The target is urease subunit gamma.

Target sequence: MELTPREKDKLLLFTAALVAERRLARGLKLNYPESVALISAFIMEGARDGKSVASLMEEGRHVLTREQVMEGVPEMIPDIQVEATFPDGSKLVTVHNPII

Starting nanobody, numbered sequentially along the chain: QVQLQESGGGLVQPGGSLRLSCAASGRSSILYVDGWFRQAPGKGREFVASIGNFLGSTDYTDSVKGRFTISRDNAKNTMYLQMNNLKPEDTATYYCARGDGGRPASLPEGYDHWGQGTQVTVSS

Structure prediction before any mutation:
């Protein structure tokens, strides 16, 4: 089975998000790449579940709190852009200020 | 507010099986961790198992590894604990709990919402 570069990138993203979920459960604060991966994976899974772009843009701002991430991380992420697969096709989802 | 309700406890012989359910209602945060704890008379609450709601990562206390399995049904907002090969030392009141995932899931302090408990008794 051959995976495209995009498919490989998505698998790496989900793996990073799984690590982030486990680290949160250990009580660790997430760093920048862990935070981006977890929020991005939430957007991608929500799209596959059929949530609207509007819902994902709002919900994406409530995935992680400042208390769950390392100091400075919220300011390192002014937005997250994800091309996500919805039941009716691929759409770009942009979440502004995802860690309030 | 999140409300949690356990069910499925009972009396079982050693070596038997039970499946506990924890039905959740109310509004939760986007990410959360569900857990099972147990308390025998005269003892504190002991961590049994936990599961993250998003990607399903799990953890177990050593004494139940290989015998207990935690799982979720997101559509039903319900968590389960499959308990196989039960032993008398598993006798306890079992509590389900939910927390935001930012504190250690193996500790009671990691959880904000608790069910009322269901009794599991393993006795011949």
């Amino acid at each position: 089975m051959e995976l495209t570069p995009r498919e490989k990138d998505k698998l790496l993203l989900f793996t990073a998000a799984l690590v982030a979920e486990r680290r949160l459960a250990r009580g660790l604060k997430l760093n920048y790449p862990e935070s981006v991966a977890l929020i991005s994976a939430f957007i991608m899974e929500g799209a596959r579940d059929g949530k609207s772009v509007a819902s994902l843009m709002e919900e994406g701002r409530h995935v992680l709190t400042r208390e769950q991430v390392m100091e400075g991380v919220p300011e390192m992420i002014p937005d997250i852009q994800v091309e996500a697969t919805f039941p009716d096709g691929s759409k770009l989802v942009t979440v502004h200020n995802p860690i309030i | 507010q999140v409300q949690l309700q356990e069910s499925g406890g009972g009396l079982v012989q050693p070596g038997g099986s039970l499946r506990l359910s924890c039905a959740a209602s109310g509004r939760s945060s986007i990410l959360y961790v569900d857990g099972w704890f147990r308390q025998a008379p005269g003892k504190g609450r002991e961590f049994v198992a936990s599961i993250g709601n998003f990607l399903g990562s799990t953890d177990y206390t050593d004494s139940v590894k290989g015998r207990f399995t935690i799982s979720r049904d997101n559509a039903k907002n319900t968590m389960y604990l499959q308990m196989n090969n039960l032993k008398p030392e598993d006798t306890a009141t079992y509590y389900c709990a939910r927390g935001d995932g930012g504190r250690p899931a193996s500790l009671p302090e990691g959880y904000d919402h608790w069910g009322q408990g269901t009794q599991v008794t393993v006795s011949s």

All structures and outcomes described here come from computation, and none has been measured.

In trial 1, G102F in the binder is expected to lower affinity for the target sharply. Gly102, in CDR3, only grazes the target's Leu24, Gly27 and Gln68, and with phenylalanine there the binder cannot be placed reliably. The ring may be too bulky for this part of the loop, so the starting sequence remains the best design so far.

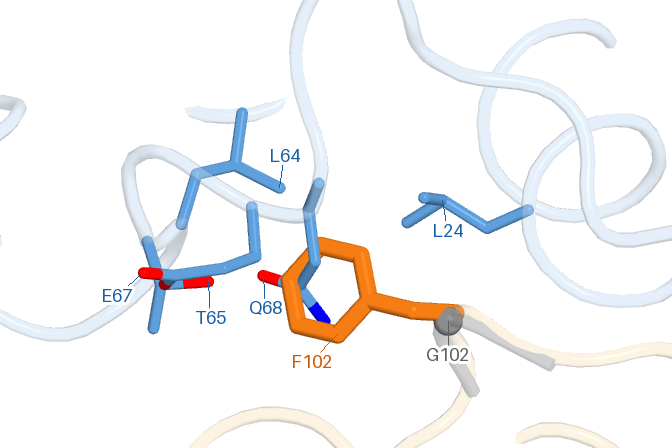
G102F overlaid on the earlier pose near target Leu24, Thr65 and Gln68, with the old side chain gray, the new one orange and target residues blue. Here and below, any dashes link polar atoms that lie close in one sampled model; the description keeps to bonds found in a majority of the models.

Trial 2 combines L55I, G56R and G102A, and predicted affinity goes down steeply. In CDR2, Leu55 originally lies against the target's Ala17, Leu18 and Glu21, and the backbones of both Leu55 and Gly56 hydrogen-bond to Glu21. The variant has no dependable binding mode. Isoleucine branches closer to the backbone than leucine and may fit differently, but no one substitution can be blamed.

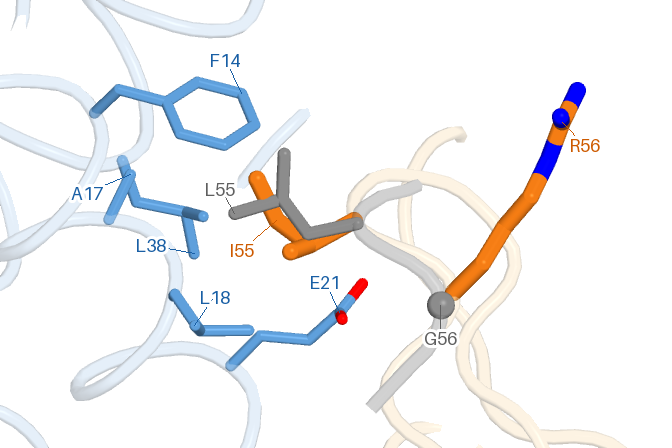
L55I and G56R beside target Ala17, Leu18 and Glu21.

In trial 3, with D100T, G101R and P104L, predicted recognition of the target is much poorer than in the best design so far. All three sit in CDR3, where Asp100 makes a backbone hydrogen bond to the target's Gln68, Gly101 brushes the surface, and Pro104 rests on the target's Arg26 and Gly27. No trustworthy complex emerges. Replacing both a flexible glycine and a rigid proline could well reshape the loop.

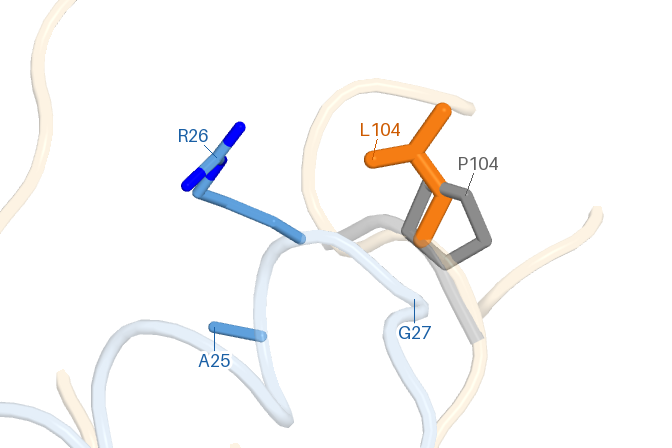
P104L next to target Ala25, Arg26 and Gly27.

Trial 4 tests S57E, which is modelled as a strongly affinity-reducing change. Ser57 in CDR2 hydrogen-bonds to the target's Glu21 through both backbone and side chain, and leans on Arg22. Glutamate keeps the backbone bond, touches the target's Leu18 and Glu21, and forms a salt bridge with Arg22. However, it loses the side-chain bond and brings a negative charge close to Glu21, which probably costs more than the salt bridge returns.

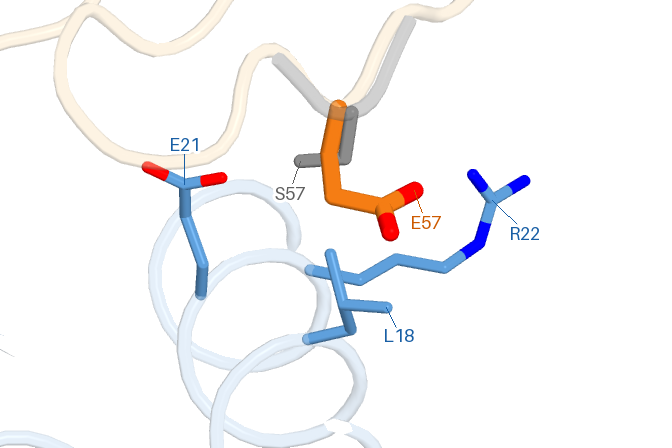
S57E with target Leu18, Glu21 and Arg22.

According to the prediction for trial 5, the variant with S28T, A105G and P108A binds far worse than the best design so far. Binder positions 28 and 108 have no lasting target contact before or after. Gly105 preserves the backbone-to-backbone hydrogen bond with the target's Ala25 but loses alanine's packing there, while the binder's Val33 gains contact with Ala25. A looser CDR3 is plausible, though these modest contact changes hardly explain so large a drop.

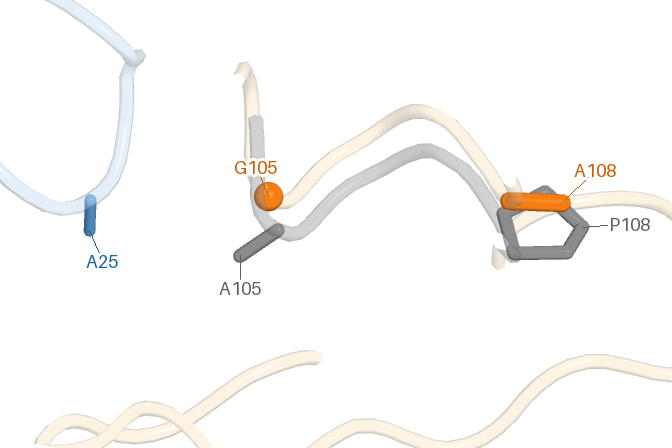
A105G and P108A, shown with target Ala25.

In trial 6, L31M, S57K and P104N together are expected to lower affinity greatly. They alter CDR1, where Leu31 meets the target's Leu38 and Val63, along with Ser57 at the target's Glu21 and Pro104 at its Arg26 and Gly27. The resulting pose is too uncertain to read, and with every CDR changed the cause stays open.

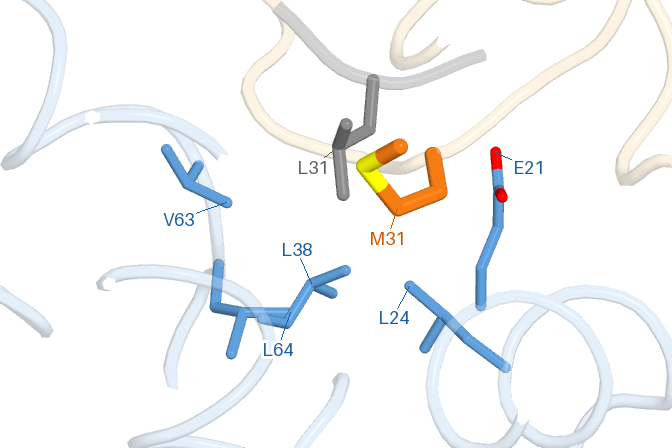
L31M among target Leu24, Leu38, Val63 and Leu64.

Trial 7 introduces G101L, and predicted affinity goes up. Where glycine merely skimmed the target, leucine settles against its Leu24 and Ala25, and the backbone at 101 now hydrogen-bonds to Gln68 in place of the binder's Asp100. The binder's Gly102 also gains a backbone hydrogen bond with Leu24. Covering this nonpolar patch with an aliphatic side chain is the likely benefit. G101L is carried forward as the best design so far.

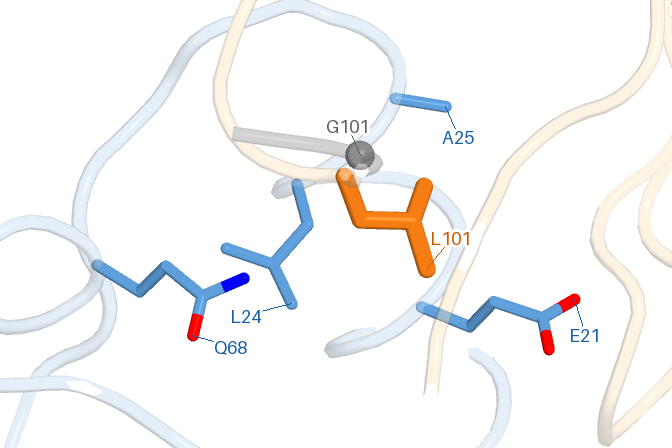
G101L with target Leu24, Ala25 and Gln68.

In trial 8, with S57H, modelled recognition is poorer than in the best design so far. Histidine retains the backbone bond to the target's Glu21 and the contact with Arg22, but serine's side-chain bond to Glu21 disappears, as does a backbone bond from the binder's Thr58 to Arg22. Together with S57E, this suggests that larger side chains sit badly here.

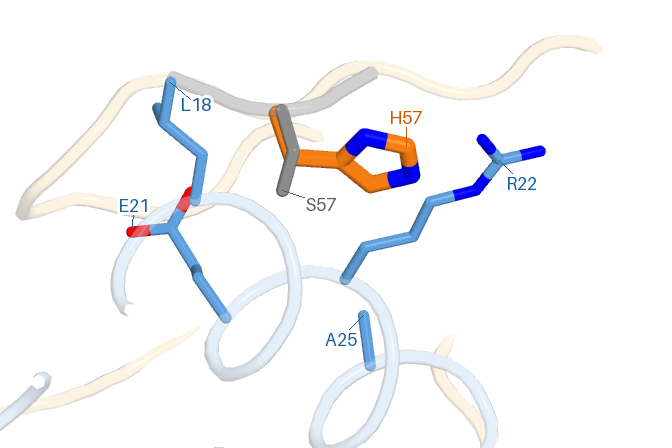
S57H near target Leu18, Glu21 and Arg22.

Trial 9 makes the substitution L31W, predicted to be a severely affinity-reducing change. Leucine fits against the target's Leu38 and Val63, whereas tryptophan leaves the binder without a credible placement. Both side chains are hydrophobic, so the size and shape of the indole ring are the likelier problem.

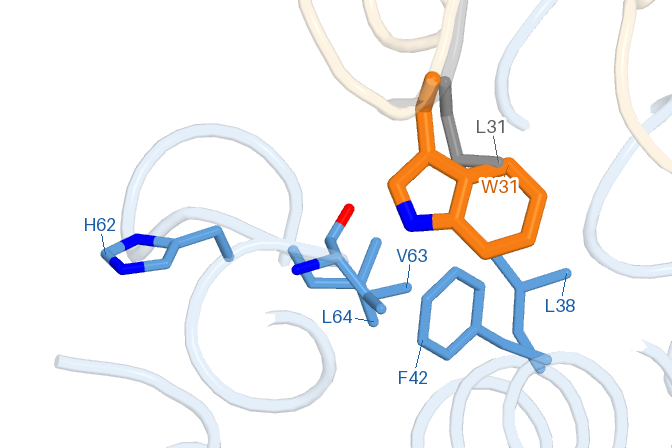
L31W near target Leu38, Phe42, Val63 and Leu64.

According to the prediction for trial 10, the variant with G52Y, F54N and L101S binds much worse than the best design so far. Phe54 in CDR2 had spread across the target's Leu38, Ala41, Phe42 and Glu45, and Leu101 had covered its Leu24 and Ala25. Both become small and polar, while a large ring replaces Gly52 at the edge of the target's Glu21. No reliable complex is found, and either lost hydrophobic contact or crowding could be responsible.

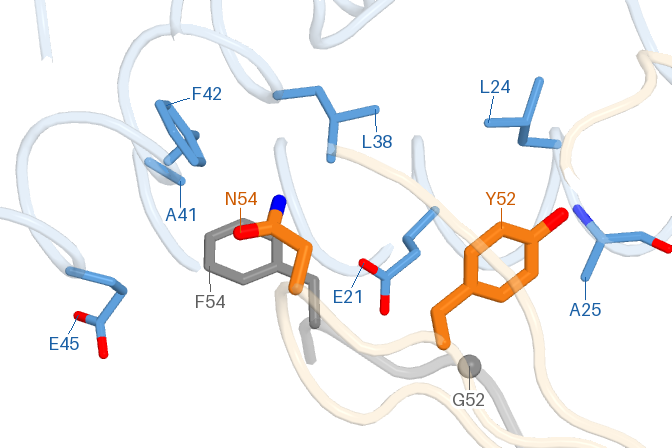
F54N and G52Y with target Glu21, Leu38, Ala41, Phe42 and Glu45.

In trial 11, F54R, R103F and P104R are expected to weaken binding considerably. Arginine replaces both Phe54, on its largely nonpolar patch, and Pro104, beside the target's Arg26, while the binder's Arg103 had been only marginally involved. The variant's position on the target is unresolved. Burying a charge at 54 or placing like charges together at 104 could each be costly.

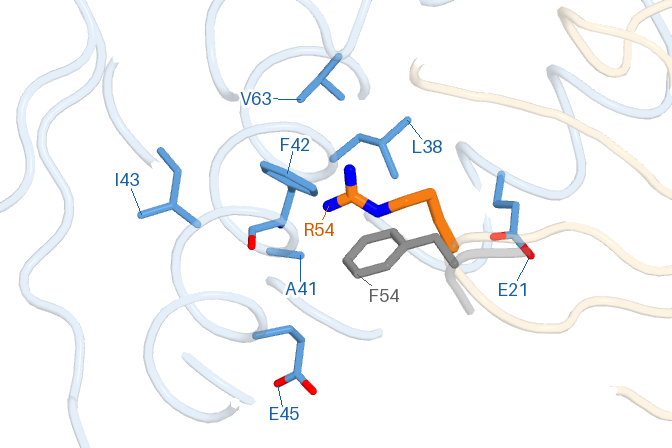
F54R overlaid on the earlier pose, near target Leu38, Ala41, Phe42 and Glu45.

Trial 12 brings together L101A, G102D and P104R, and predicted affinity falls a long way. Ala101 makes a backbone bond with the target's Ala25 but gives up leucine's packing and the bond to Gln68. Asp102 touches Gln68 instead of bonding to the target's Leu24, Arg104 scarcely engages the surface, and the binder's Ala105 loses its packing on Ala25. A new salt bridge from the binder's Asp59 to the target's Arg22 apparently cannot offset this loosening of CDR3.

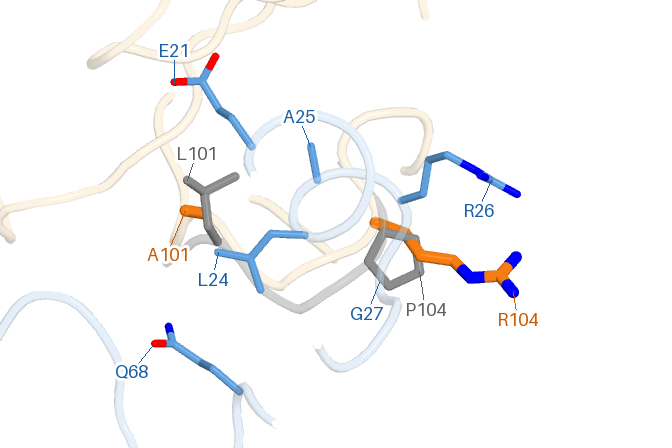
L101A and P104R with target Leu24, Ala25, Arg26, Gly27 and Gln68.

In trial 13, with L31S, T58Q and P104L, predicted recognition is far poorer than in the best design so far. The replaced residues had contacted the target's Leu38 and Val63, its Arg22, and its Arg26 and Gly27, respectively, and the variant yields no convincing pose. Every variant lacking Pro104 has fared badly, although always with other substitutions present.

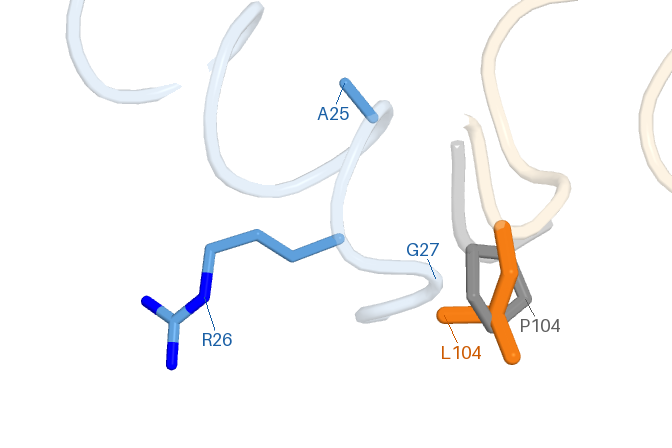
P104L beside target Ala25, Arg26 and Gly27.

Trial 14 combines L31I, G56K and G102S, which together are modelled as an affinity-enhancing change. Ile31 keeps contact with the target's Val63 but not Leu38, and Lys56 keeps the backbone bond to Glu21. Ser102 loses the bond to the target's Leu24 and just reaches Gln68, to which the binder's Asp100 bonds once again. The contacts do not clearly explain the gain, but they show that neither glycine is indispensable. All three substitutions enter the best design so far.

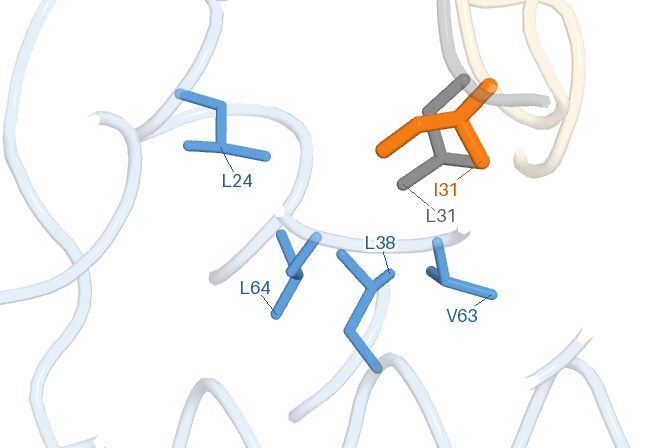
L31I near target Leu24, Leu38, Val63 and Leu64.

According to the prediction for trial 15, the I31F variant binds far worse than the best design so far. Isoleucine sits against the target's Val63, but with phenylalanine no dependable pose remains. Two aromatic residues have now been tried alone here with the same result, suggesting a space that suits a compact aliphatic side chain.

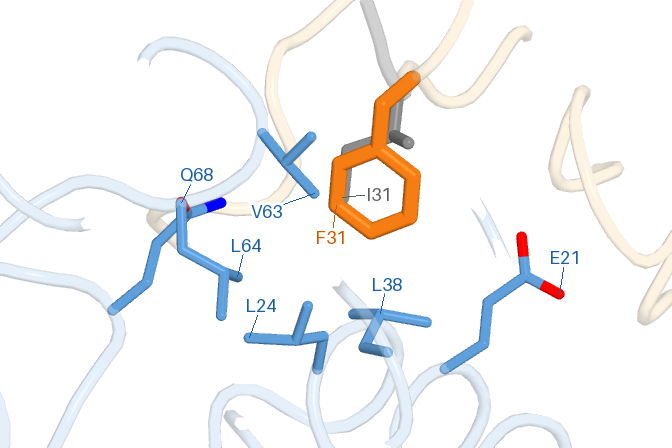
I31F among target Leu24, Leu38, Val63 and Leu64.

In trial 16, D100T, S102Q and R103H are expected to lower affinity. Thr100 maintains the backbone bond to the target's Gln68, Gln102 adds contact with Gln68 and a hydrogen bond to Thr65, and His103 stays as peripheral as arginine was. These contacts do not account for the decline, a reminder that an extra hydrogen bond need not make a better design.

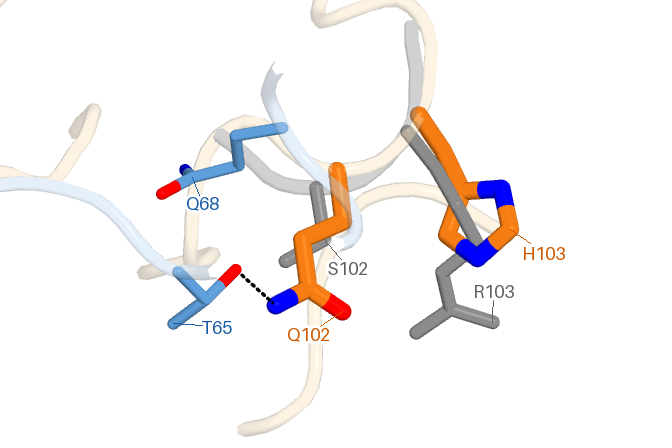
R103H and S102Q, shown with target Thr65 and Gln68.

Trial 17 introduces G52T, S57G and P108A, and predicted affinity rises. Thr52 touches and hydrogen-bonds to the target's Glu21, while Gly57 gives up serine's bonds to it. The binder's Lys56 and Thr58 lose their backbone bonds to Glu21 and Arg22, its Leu55 gains contact with the target's Phe14, and Ala108 has no steady contact. CDR2 seems to reseat itself, with threonine taking over the hydroxyl's role, though credit belongs to the set. This becomes the best design so far.

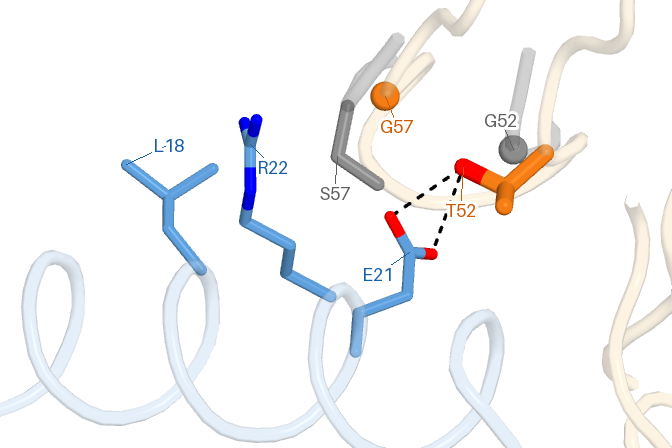
S57G and G52T with target Leu18, Glu21 and Arg22.

In trial 18, with F54Y, L55D and G57R, modelled recognition is much poorer than in the best design so far, and the binder has no reliable placement. Aspartate puts a negative charge where Leu55 had met the target's Phe14, Ala17, Leu18 and acidic Glu21, which seems especially unfavorable. The added hydroxyl at 54 and the bulk at 57 may also contribute.

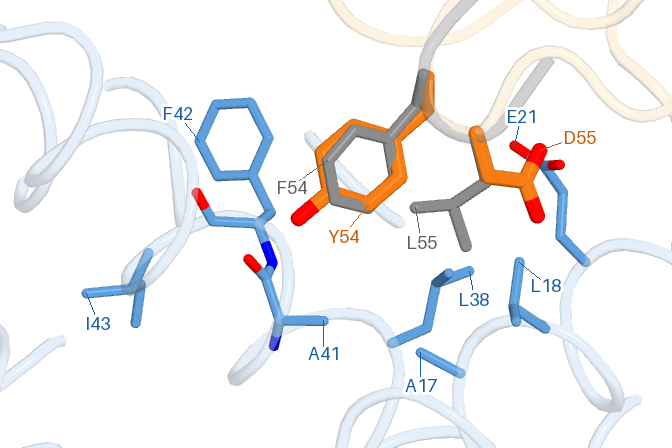
F54Y and L55D overlaid on the earlier pose, near target Ala17, Leu18, Glu21, Leu38 and Phe42.

The best design overall is that of trial 17, carrying L31I, G52T, G56K, S57G, G101L, G102S and P108A. It is predicted to bind far better than the starting nanobody, with a confidently modelled interface.

Final sequence: QVQLQESGGGLVQPGGSLRLSCAASGRSSIIYVDGWFRQAPGKGREFVASITNFLKGTDYTDSVKGRFTISRDNAKNTMYLQMNNLKPEDTATYYCARGDLSRPASLAEGYDHWGQGTQVTVSS

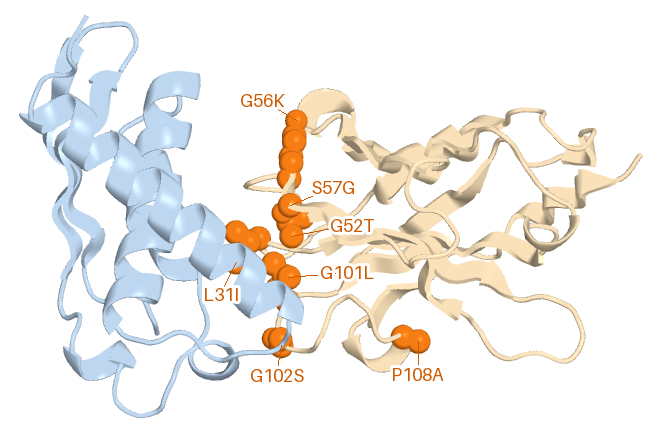
The whole final complex, with the target pale blue, the binder pale orange and side chains that differ from the start as orange spheres.

The predictions favor a binder that covers this mostly helical surface with well-fitted hydrophobic side chains. In CDR1, Ile30 lies against the target's Phe42, Glu59, His62 and Val63, and position 31 suits isoleucine or leucine beside Val63. In CDR2, Phe54 covers the target's Leu38, Ala41, Phe42 and Glu45, while Leu55 covers Phe14, Ala17 and Leu18. The target's Glu21 is the polar anchor, served by a small hydroxyl side chain, finally Thr52, and by the backbone of Leu55.

In CDR3, the best-supported gain is leucine at 101, against the target's Leu24 and Ala25. The binder's backbone at 100 and 101 bonds to Gln68, while Pro104 and Ala105 hold the target's stretch from Ala25 to Gly27.

The predictions disfavor aromatic rings at binder positions 31 and 102 and side chains larger than serine at 57. They also argue for keeping Phe54, Leu55, Pro104 and Ala105, though these were replaced only in combinations. In these models, a new salt bridge or hydrogen bond is no guarantee of improvement, especially when it comes at the cost of an existing close fit.